The surface this binder covers is a sheet of β-strands, together with the short helices and loops at its rim. It belongs to a bacterial toxin of the BrnT family, and it mixes aliphatic and aromatic side chains with a scattering of aspartates and arginines. The binder is a 124-residue nanobody, and both chains are numbered sequentially, without any antibody numbering scheme.

The target sequence is: MPDLRRSERLPWARPMLDNADAMEVLDWDFKEGDGIVKTYVWLKDFDYLMVLKKYPDGRRRLITSFWVEYQNTRRKLEKKYDRRIR

The starting nanobody is: QVQLVESGGGLVQTGDSLRLSCAASGRTDGIAIMGWFRQAPGKERELVAAISTEDGTPYYADFAKGRFTISRDNAKNMLYLRMSSLKPEDTAVYYCAAISFRIENGQRTIKGYWGQGTQVTVSS

The two are predicted to dock like this:
């Protein structure tokens, strides 16, 4: 099982924060049970989630966004990430 | 590219208030979230407060609740942190941060940016 707490780091141009400079972000596409494809963007350093509808042409529309406050929500997000469209 | 420039730090006394400012410039239309982090010498960086650019909802770390207020002026691309009832424990370098999220030709691009930091020193 991948350790989702070790997200891929974004490149940084900030010299003063070398060992703490990367923000942890998980982003993935996921096909819901109703067939709708969504793009999830989980900004883990902020613990903020954006969920967007993905259209076949690649456009996205924001559905919801919120602060991830509860461990149950984190577990659900981790399960979706594990089953993401690769 | 996004540039972030902080200002407003300084030396203050316990109980004082201070307002930090962060000016964002460049391709700012994709910024999804902005926030303030702080780092004291020998300590790890920690989130202080953040604000969603989508709906303006703020988030505060427990130590900041009731004492600090984050706000944003969209027209000026400015982020603020008003700090009140300052304590010596608040002594740190404060960093403005932003994440941009863009969809271009069906491809998503996520980038993070940091300001240079501004020192806040709270004396007893």
């Amino acid at each position: 099982m991948p350790d989702l707490r070790r997200s891929e780091r974004l490149p940084w141009a900030r010299p003063m924060l070398d060992n703490a400079d990367a923000m942890e972000v998980l982003d993935w596409d996921f096909k819901e049970g109703d067939g709708i494809v969504k793009t999830y963007v989980w900004l883990k350093d902020f613990d903020y989630l954006m969920v967007l509808k993905k259209y076949p042409d690649g456009r996205r529309r924001l559905i919801t966004s919120f602060w991830v406050e509860y461990q149950n929500t984190r577990r659900k997000l981790e399960k979706k990430y594990d089953r993401r469209i690769r | 590219q996004v540039q972030l420039v902080e200002s407003g730090g300084g030396l203050v006394q316990t109980g004082d208030s201070l307002r930090l400012s962060c000016a964002a410039s460049g391709r700012t239309d994709g910024i999804a979230i902005m926030g303030w982090f702080r780092q004291a010498p020998g300590k790890e960086r920690e989130l202080v407060a953040a604000i969603s650019t989508e709906d303006g909802t703020p988030y505060y770390a427990d130590f900041a609740k009731g004492r600090f207020t984050i706000s944003r002026d969209n027209a000026k691309n400015m982020l603020y942190l008003r700090m009140s009832s300052l304590k010596p424990e608040d002594t740190a370098v404060y960093y403005c941060a932003a994440i941009s999220f863009r969809i271009e030709n069906g491809q998503r691009t996520i980038k993070g940016y940091w300001g240079q930091g501004t020192q806040v020193t709270v004396s007893s």

Every structure and every effect on binding described here is computed, with nothing measured at the bench. Each step makes one or two swaps in the template, meaning the best design so far, and is compared with it.

We begin with Tyr59→Leu in the binder's CDR2, where the tyrosine rests against the target's Trp67. Following this swap, the complex shows impaired binding in the prediction, and the template stays as it is. The variant has no reliable pose, so its contacts cannot be read. Leucine may be a poor shape for this spot, or too greasy for it.

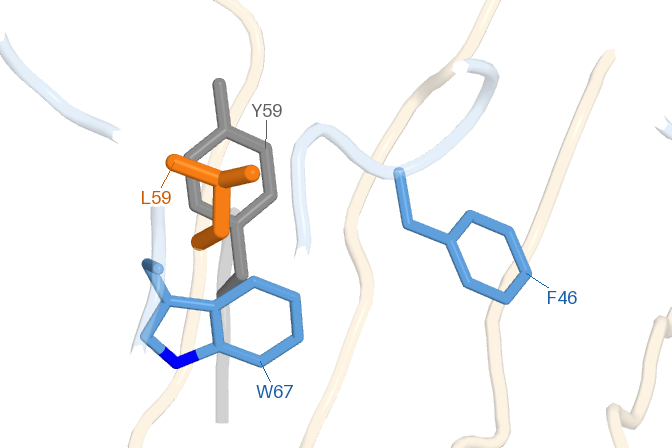
Tyr59→Leu beside the target's Phe46 and Trp67, with the old side chain in gray, the new one in orange and target residues in blue. In every panel, a dashed line is a polar contact in that particular model; some don't hold up in repeat predictions, and the text doesn't count them.

The next step is Ile103→Leu in CDR3, where the isoleucine lies against the target's Arg60. This binder is predicted to roughly match the template, and the swap is not kept. Leucine still touches Arg60, while the pose shifts and the binder's Arg108 trades a salt bridge to the target's Asp29 for contact with Thr39. Either isomer seems able to cover the arginine.

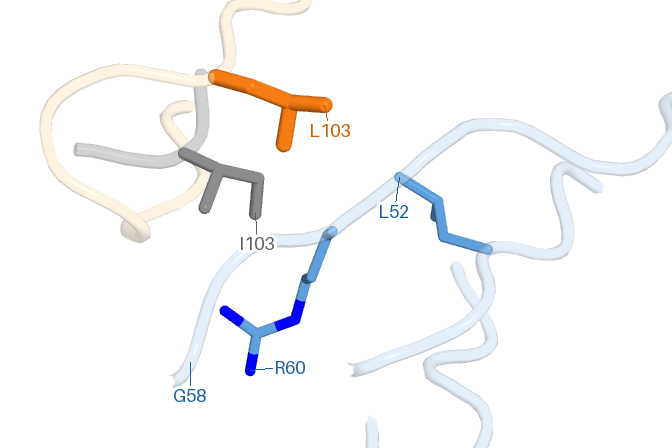
Ile103→Leu with the target's Leu52, Gly58 and Arg60.

Asn105→Ala/Ile110→Val trims two CDR3 side chains. Asn105 has no consistent partner, while Ile110 sits on the target's Leu10, Val25 and Asp27. The predicted consequence for complex formation is a loss, so both are dropped. No trustworthy pose emerges. Valine may be too short to fill the isoleucine's place, but the two swaps cannot be judged separately.

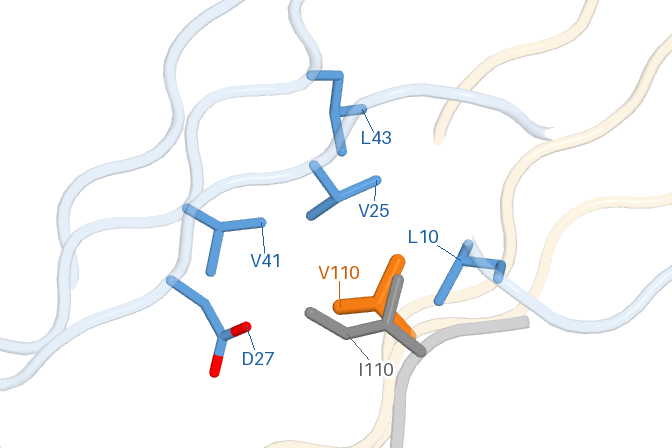
Ile110→Val laid onto the template's pose, with the target's Leu10, Val25, Asp27, Val41 and Leu43.

Thr57→Leu changes a CDR2 residue that only grazes the target's Trp67. After the swap, modelled binding is essentially unchanged, and threonine stays. Leucine makes the same glancing contact, suggesting that its extra carbon finds little to cover.

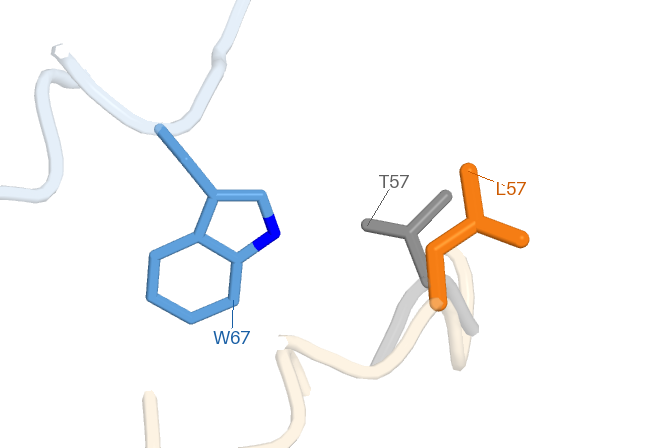
Thr57→Leu near the target's Trp67.

Tyr59→Ser/Ile110→Leu alters both the tyrosine on the target's Trp67 and the isoleucine on its Leu10, Val25 and Asp27. The binder with this pair is expected to perform about as well as the template, which remains in place. In a shifted pose, Ser59 still reaches Trp67, and Leu110 lies on the target's Val25 and Leu43. The binder's Ile103 picks up the target's Leu52, while CDR1 loses contact with Met50 and Trp67. At least in this pairing, position 59 can do without an aromatic ring, so losing the ring is unlikely to be the whole explanation for the earlier leucine result.

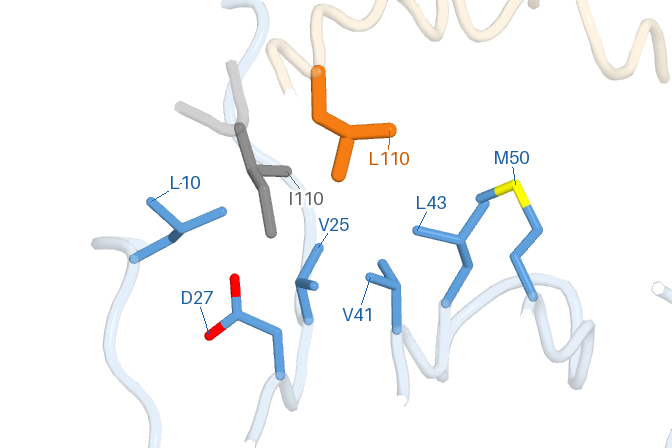
Ile110→Leu among the target's Leu10, Val25, Asp27, Val41, Leu43 and Met50.

Tyr113→Trp enlarges a residue at the end of CDR3 that just brushes the target's Met23. The computed effect on binding is a loss, and the tyrosine stays. The variant cannot be placed on the target with confidence. A larger ring might disturb the base of the loop, though the tyrosine's faint contact offers no explanation.

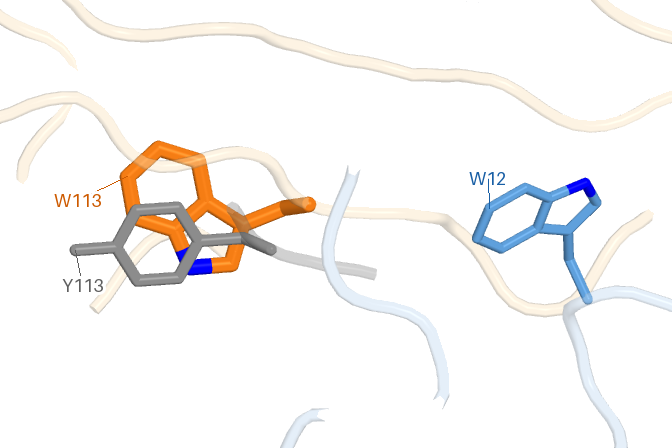
Tyr113→Trp near the target's Trp12.

Back in CDR2, Ser52→Leu replaces a serine that touches and hydrogen-bonds to the target's Tyr48. With this swap the complex shows improved predicted binding, and it becomes the template. The hydrogen bond is gone, but leucine spans both Tyr48 and Trp67. Covering two aromatic side chains is plausibly worth more than one polar bond, for which water competes. The pose also moves: the binder's Ala97 meets the target's Phe46, and its Glu54 leaves the target's Leu62.

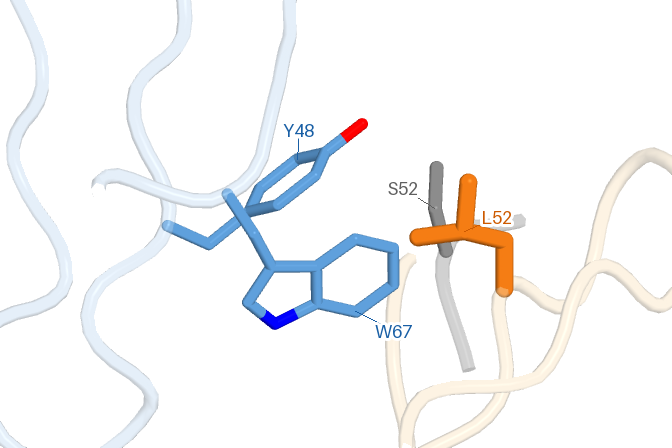
Ser52→Leu with the target's Tyr48 and Trp67.

Thr57→Arg/Tyr59→Asn comes next. In the new template, Thr57 has no lasting contact and Tyr59 lies against the target's Trp67 and Glu69. The resulting binder is about level with the template in the prediction, so neither swap is carried forward. Arg57 forms a hydrogen bond to the target's Ser65, and Asn59 holds on to Trp67 but not Glu69. The gain and the loss may cancel, or both may matter little.

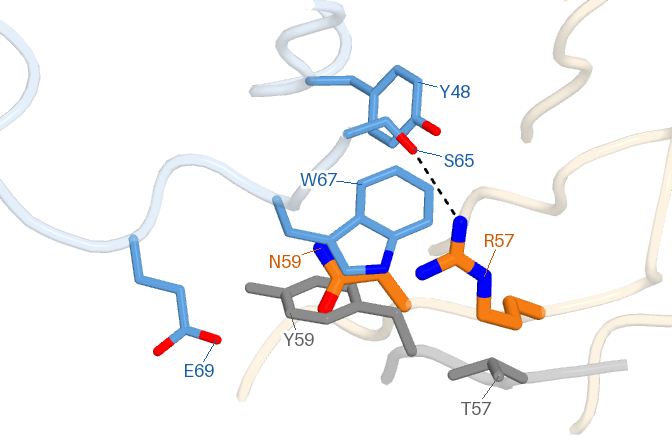
Thr57→Arg/Tyr59→Asn with the target's Tyr48, Ser65, Trp67 and Glu69.

Ile110→Lys puts a positive charge where isoleucine now contacts the target's Val25, Asp27 and Val41. The consequence is a large loss of predicted binding, and the swap is discarded. Lysine does form a salt bridge with Asp27 and still touches Val25, but it gives up Val41. The pose shifts, breaking contacts to the target's Trp67, Leu52 and Arg60. The likely lesson is that this site needs hydrophobic bulk more than another partner for Asp27, which the binder's Arg108 already pairs with.

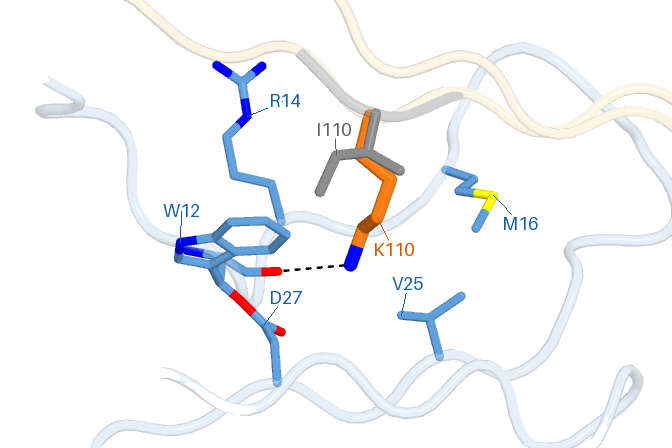
Ile110→Lys, with the old binder laid onto the new pose, beside the target's Trp12, Arg14, Met16, Val25 and Asp27.

Gly35→Asp/Tyr59→Gln changes a CDR1 glycine that lightly touches the target's Phe46, along with the tyrosine on its Trp67 and Glu69. Following these swaps, modelled binding is severely impaired, and the template stands. There is no dependable pose to inspect. A carboxylate crowded against Phe46 is a reasonable suspect, since other designs tolerate polar residues at 59, but neither swap is tested alone.

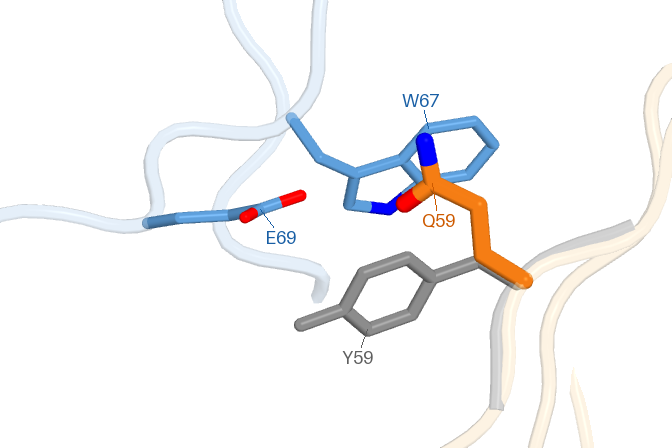
Tyr59→Gln laid onto the template's pose, with the target's Trp67 and Glu69.

Tyr59→His sets a smaller ring in place of that same tyrosine on Trp67 and Glu69. This binder is predicted to outbind the template and takes over from it. Histidine keeps the contact with Trp67, loses Glu69 and adds nothing new, so the contacts do not account for the gain. A compact, polar ring may simply fit this edge of the interface better.

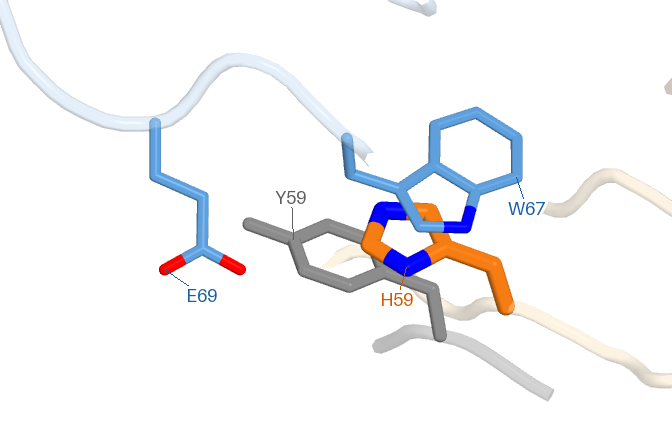
Tyr59→His with the target's Trp67 and Glu69.

Ile33→Phe/His59→Tyr restores the tyrosine in place of the histidine on the target's Trp67, and enlarges a CDR1 isoleucine nestled among Phe46, Tyr48 and Trp67. The computed result is a steep loss, and neither swap survives. The variant's pose is too uncertain to interpret. Going back to tyrosine undoes the previous gain, which may explain part of the drop, and phenylalanine probably adds to it by crowding the three target rings.

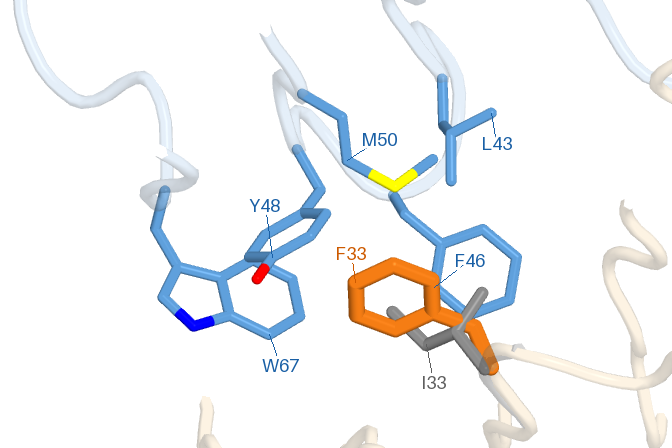
Ile33→Phe laid onto the template's pose, with the target's Leu43, Phe46, Tyr48, Met50 and Trp67.

Phe101→Trp enlarges the CDR3 ring that sits on the target's Val41, Met50 and Leu52. After this swap, predicted binding is impaired, so the template keeps phenylalanine. In a shifted pose, tryptophan retains Met50 but otherwise meets the target's Pro2 and Leu4. The binder also loses its contacts with Arg60 and the salt bridge from its Arg108 to Asp27. In this version of the loop, the larger ring apparently cannot settle without displacing its neighbors.

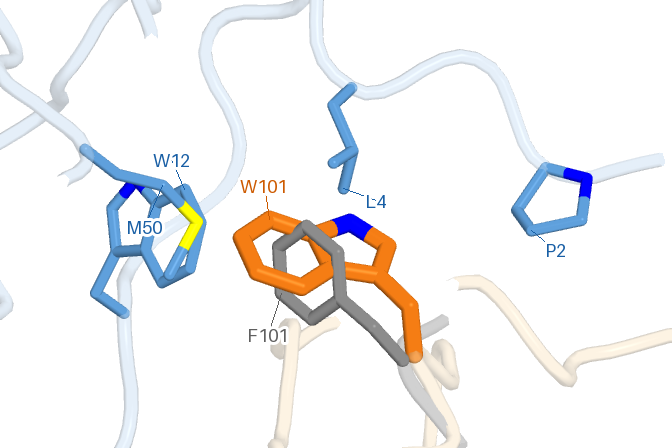
Phe101→Trp, with the old binder laid onto the new pose, beside the target's Pro2, Leu4, Trp12 and Met50.

Ala98→Leu/Phe101→Trp makes the same change to the ring on Val41, Met50 and Leu52, together with one at an alanine that skims the target's Met23. The binder with both is expected to outbind the template, and the pair is carried forward. The pose moves, and Trp101 now lies on the target's Leu43, Tyr48 and Met50. The binder's Leu47 and His59 both reach the target's Asp47, the histidine with a hydrogen bond, although the contacts with Arg60 are again lost.

Because tryptophan alone does worse in this very template, Leu98 is what makes the difference. It only grazes the target's Met23 and Phe46, so it may act by bracing CDR3 and steering the ring. Whether it would help without tryptophan is untested.

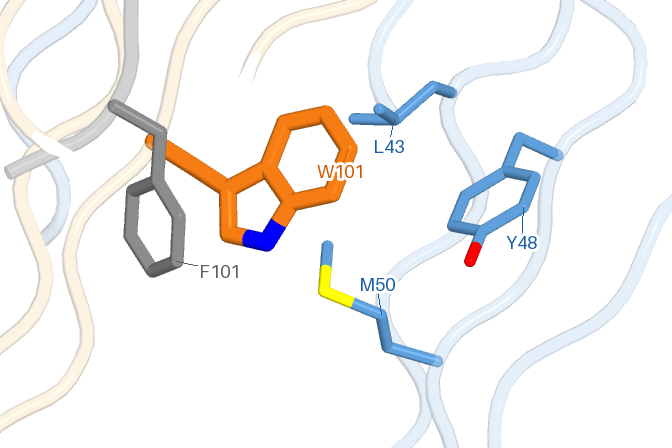
Phe101→Trp in the variant that also carries Ala98→Leu, with the old binder laid onto the new pose, beside the target's Leu43, Tyr48 and Met50.

Ile99→Thr puts a smaller, polar side chain where CDR3 presses on the target's Met23, Leu43 and Phe46. The modelled consequence is a loss, and isoleucine is retained. Threonine still touches Met23 and Phe46 but no longer reaches Leu43. It probably leaves a gap, while bringing a hydroxyl into an oily patch.

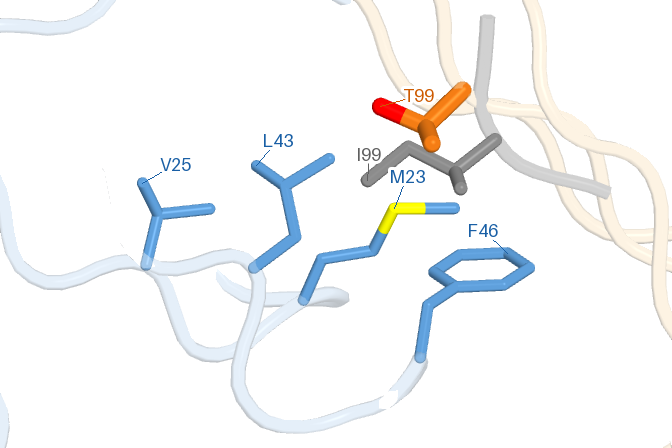
Ile99→Thr with the target's Met23, Val25, Leu43 and Phe46.

Gly106→Tyr adds a side chain to a CDR3 position that, in the current pose, comes only faintly into contact with the target's Pro11 and Trp12. Following the swap, the complex shows improved binding in the prediction, giving a new template. The pose shifts, and tyrosine lies along the target's Asp57, Gly58 and Arg59, hydrogen-bonding to Asp57. The binder's Ile103 gains the target's Val41 and Met50, and its Glu104 bonds to the backbone of Leu62. A broad ring with a polar tip suits such a charged turn, and it seems to anchor the neighboring stretch of CDR3 as well.

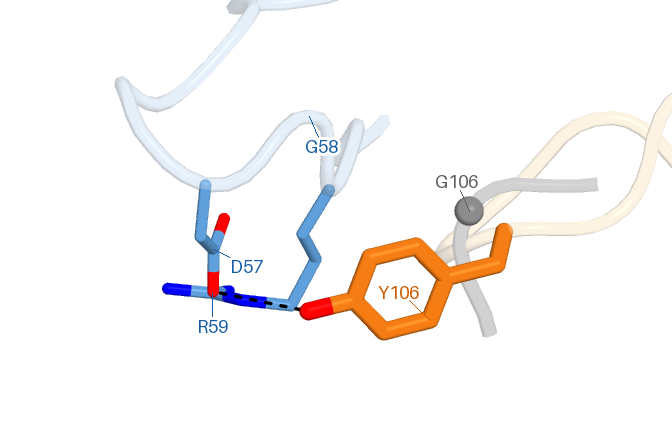
Gly106→Tyr, with the old binder laid onto the new pose, beside the target's Asp57, Gly58 and Arg59.

Asn105→Ser shortens the residue next door, which now rests on the target's Arg59 and shares a backbone-to-backbone hydrogen bond with Arg60. This binder is predicted to be on a par with the template, so asparagine stays. Serine preserves both interactions, which makes sense for a bond that needs no side chain. The binder's Ile103 loses the target's Val41 and Leu52, and Glu104 loses its bond to Leu62, without an evident cost.

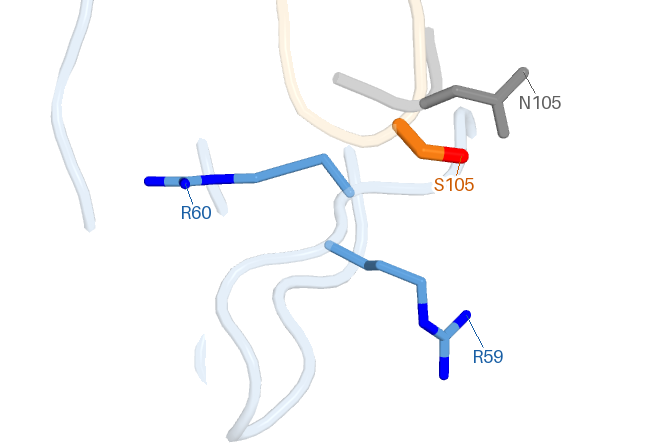
Asn105→Ser with the target's Arg59 and Arg60.

The best design overall carries Ser52→Leu/Tyr59→His/Ala98→Leu/Phe101→Trp/Gly106→Tyr. It is predicted to bind far better than the starting nanobody, and its interface is modelled with confidence.

Its sequence is: QVQLVESGGGLVQTGDSLRLSCAASGRTDGIAIMGWFRQAPGKERELVAAILTEDGTPHYADFAKGRFTISRDNAKNMLYLRMSSLKPEDTAVYYCALISWRIENYQRTIKGYWGQGTQVTVSS

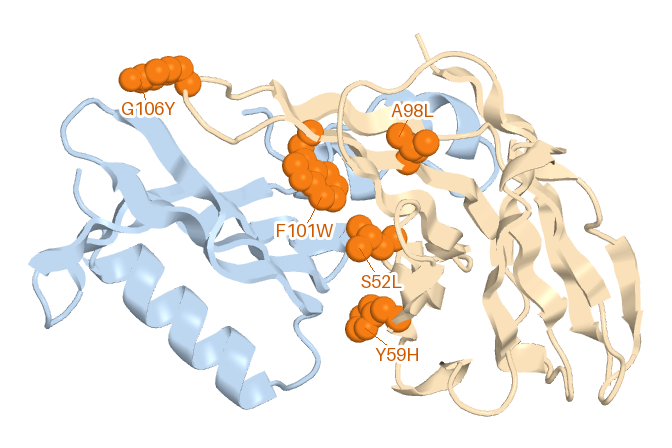
The whole final complex, with the target in pale blue, the binder in pale orange and the side chains that differ from the start as orange spheres.

What the predictions favor against this target is, first, close-fitting hydrophobic cover. The target's Phe46 is ringed by the binder's Ile33, Phe37, Leu47, Ala97 and Ile99, with Ile33 also reaching Tyr48 and Trp67, and Ile99 reaching Met23 and Leu43. Along the sheet, they favor tryptophan at binder position 101 when leucine accompanies it at 98, and a sizeable aliphatic residue at 103 and 110. Leucine is preferred to serine at 52, although it has no steady target contact in the final pose.

Around that core, the favored contacts are polar. The binder's His59 lies on the target's Trp67 and bonds to Asp47, Tyr106 bonds to Asp57, Arg108 pairs with Asp27, and the backbone at 105 meets that of Arg60. Position 57 appears fairly permissive.

The predictions argue against lysine at binder position 110 even with a salt bridge on offer, threonine at 99, leucine at 59, tryptophan at 113, and tryptophan at 101 without its supporting leucine. Phenylalanine at 33, aspartate at 35 and valine at 110 also deserve caution, though each is seen only alongside another swap.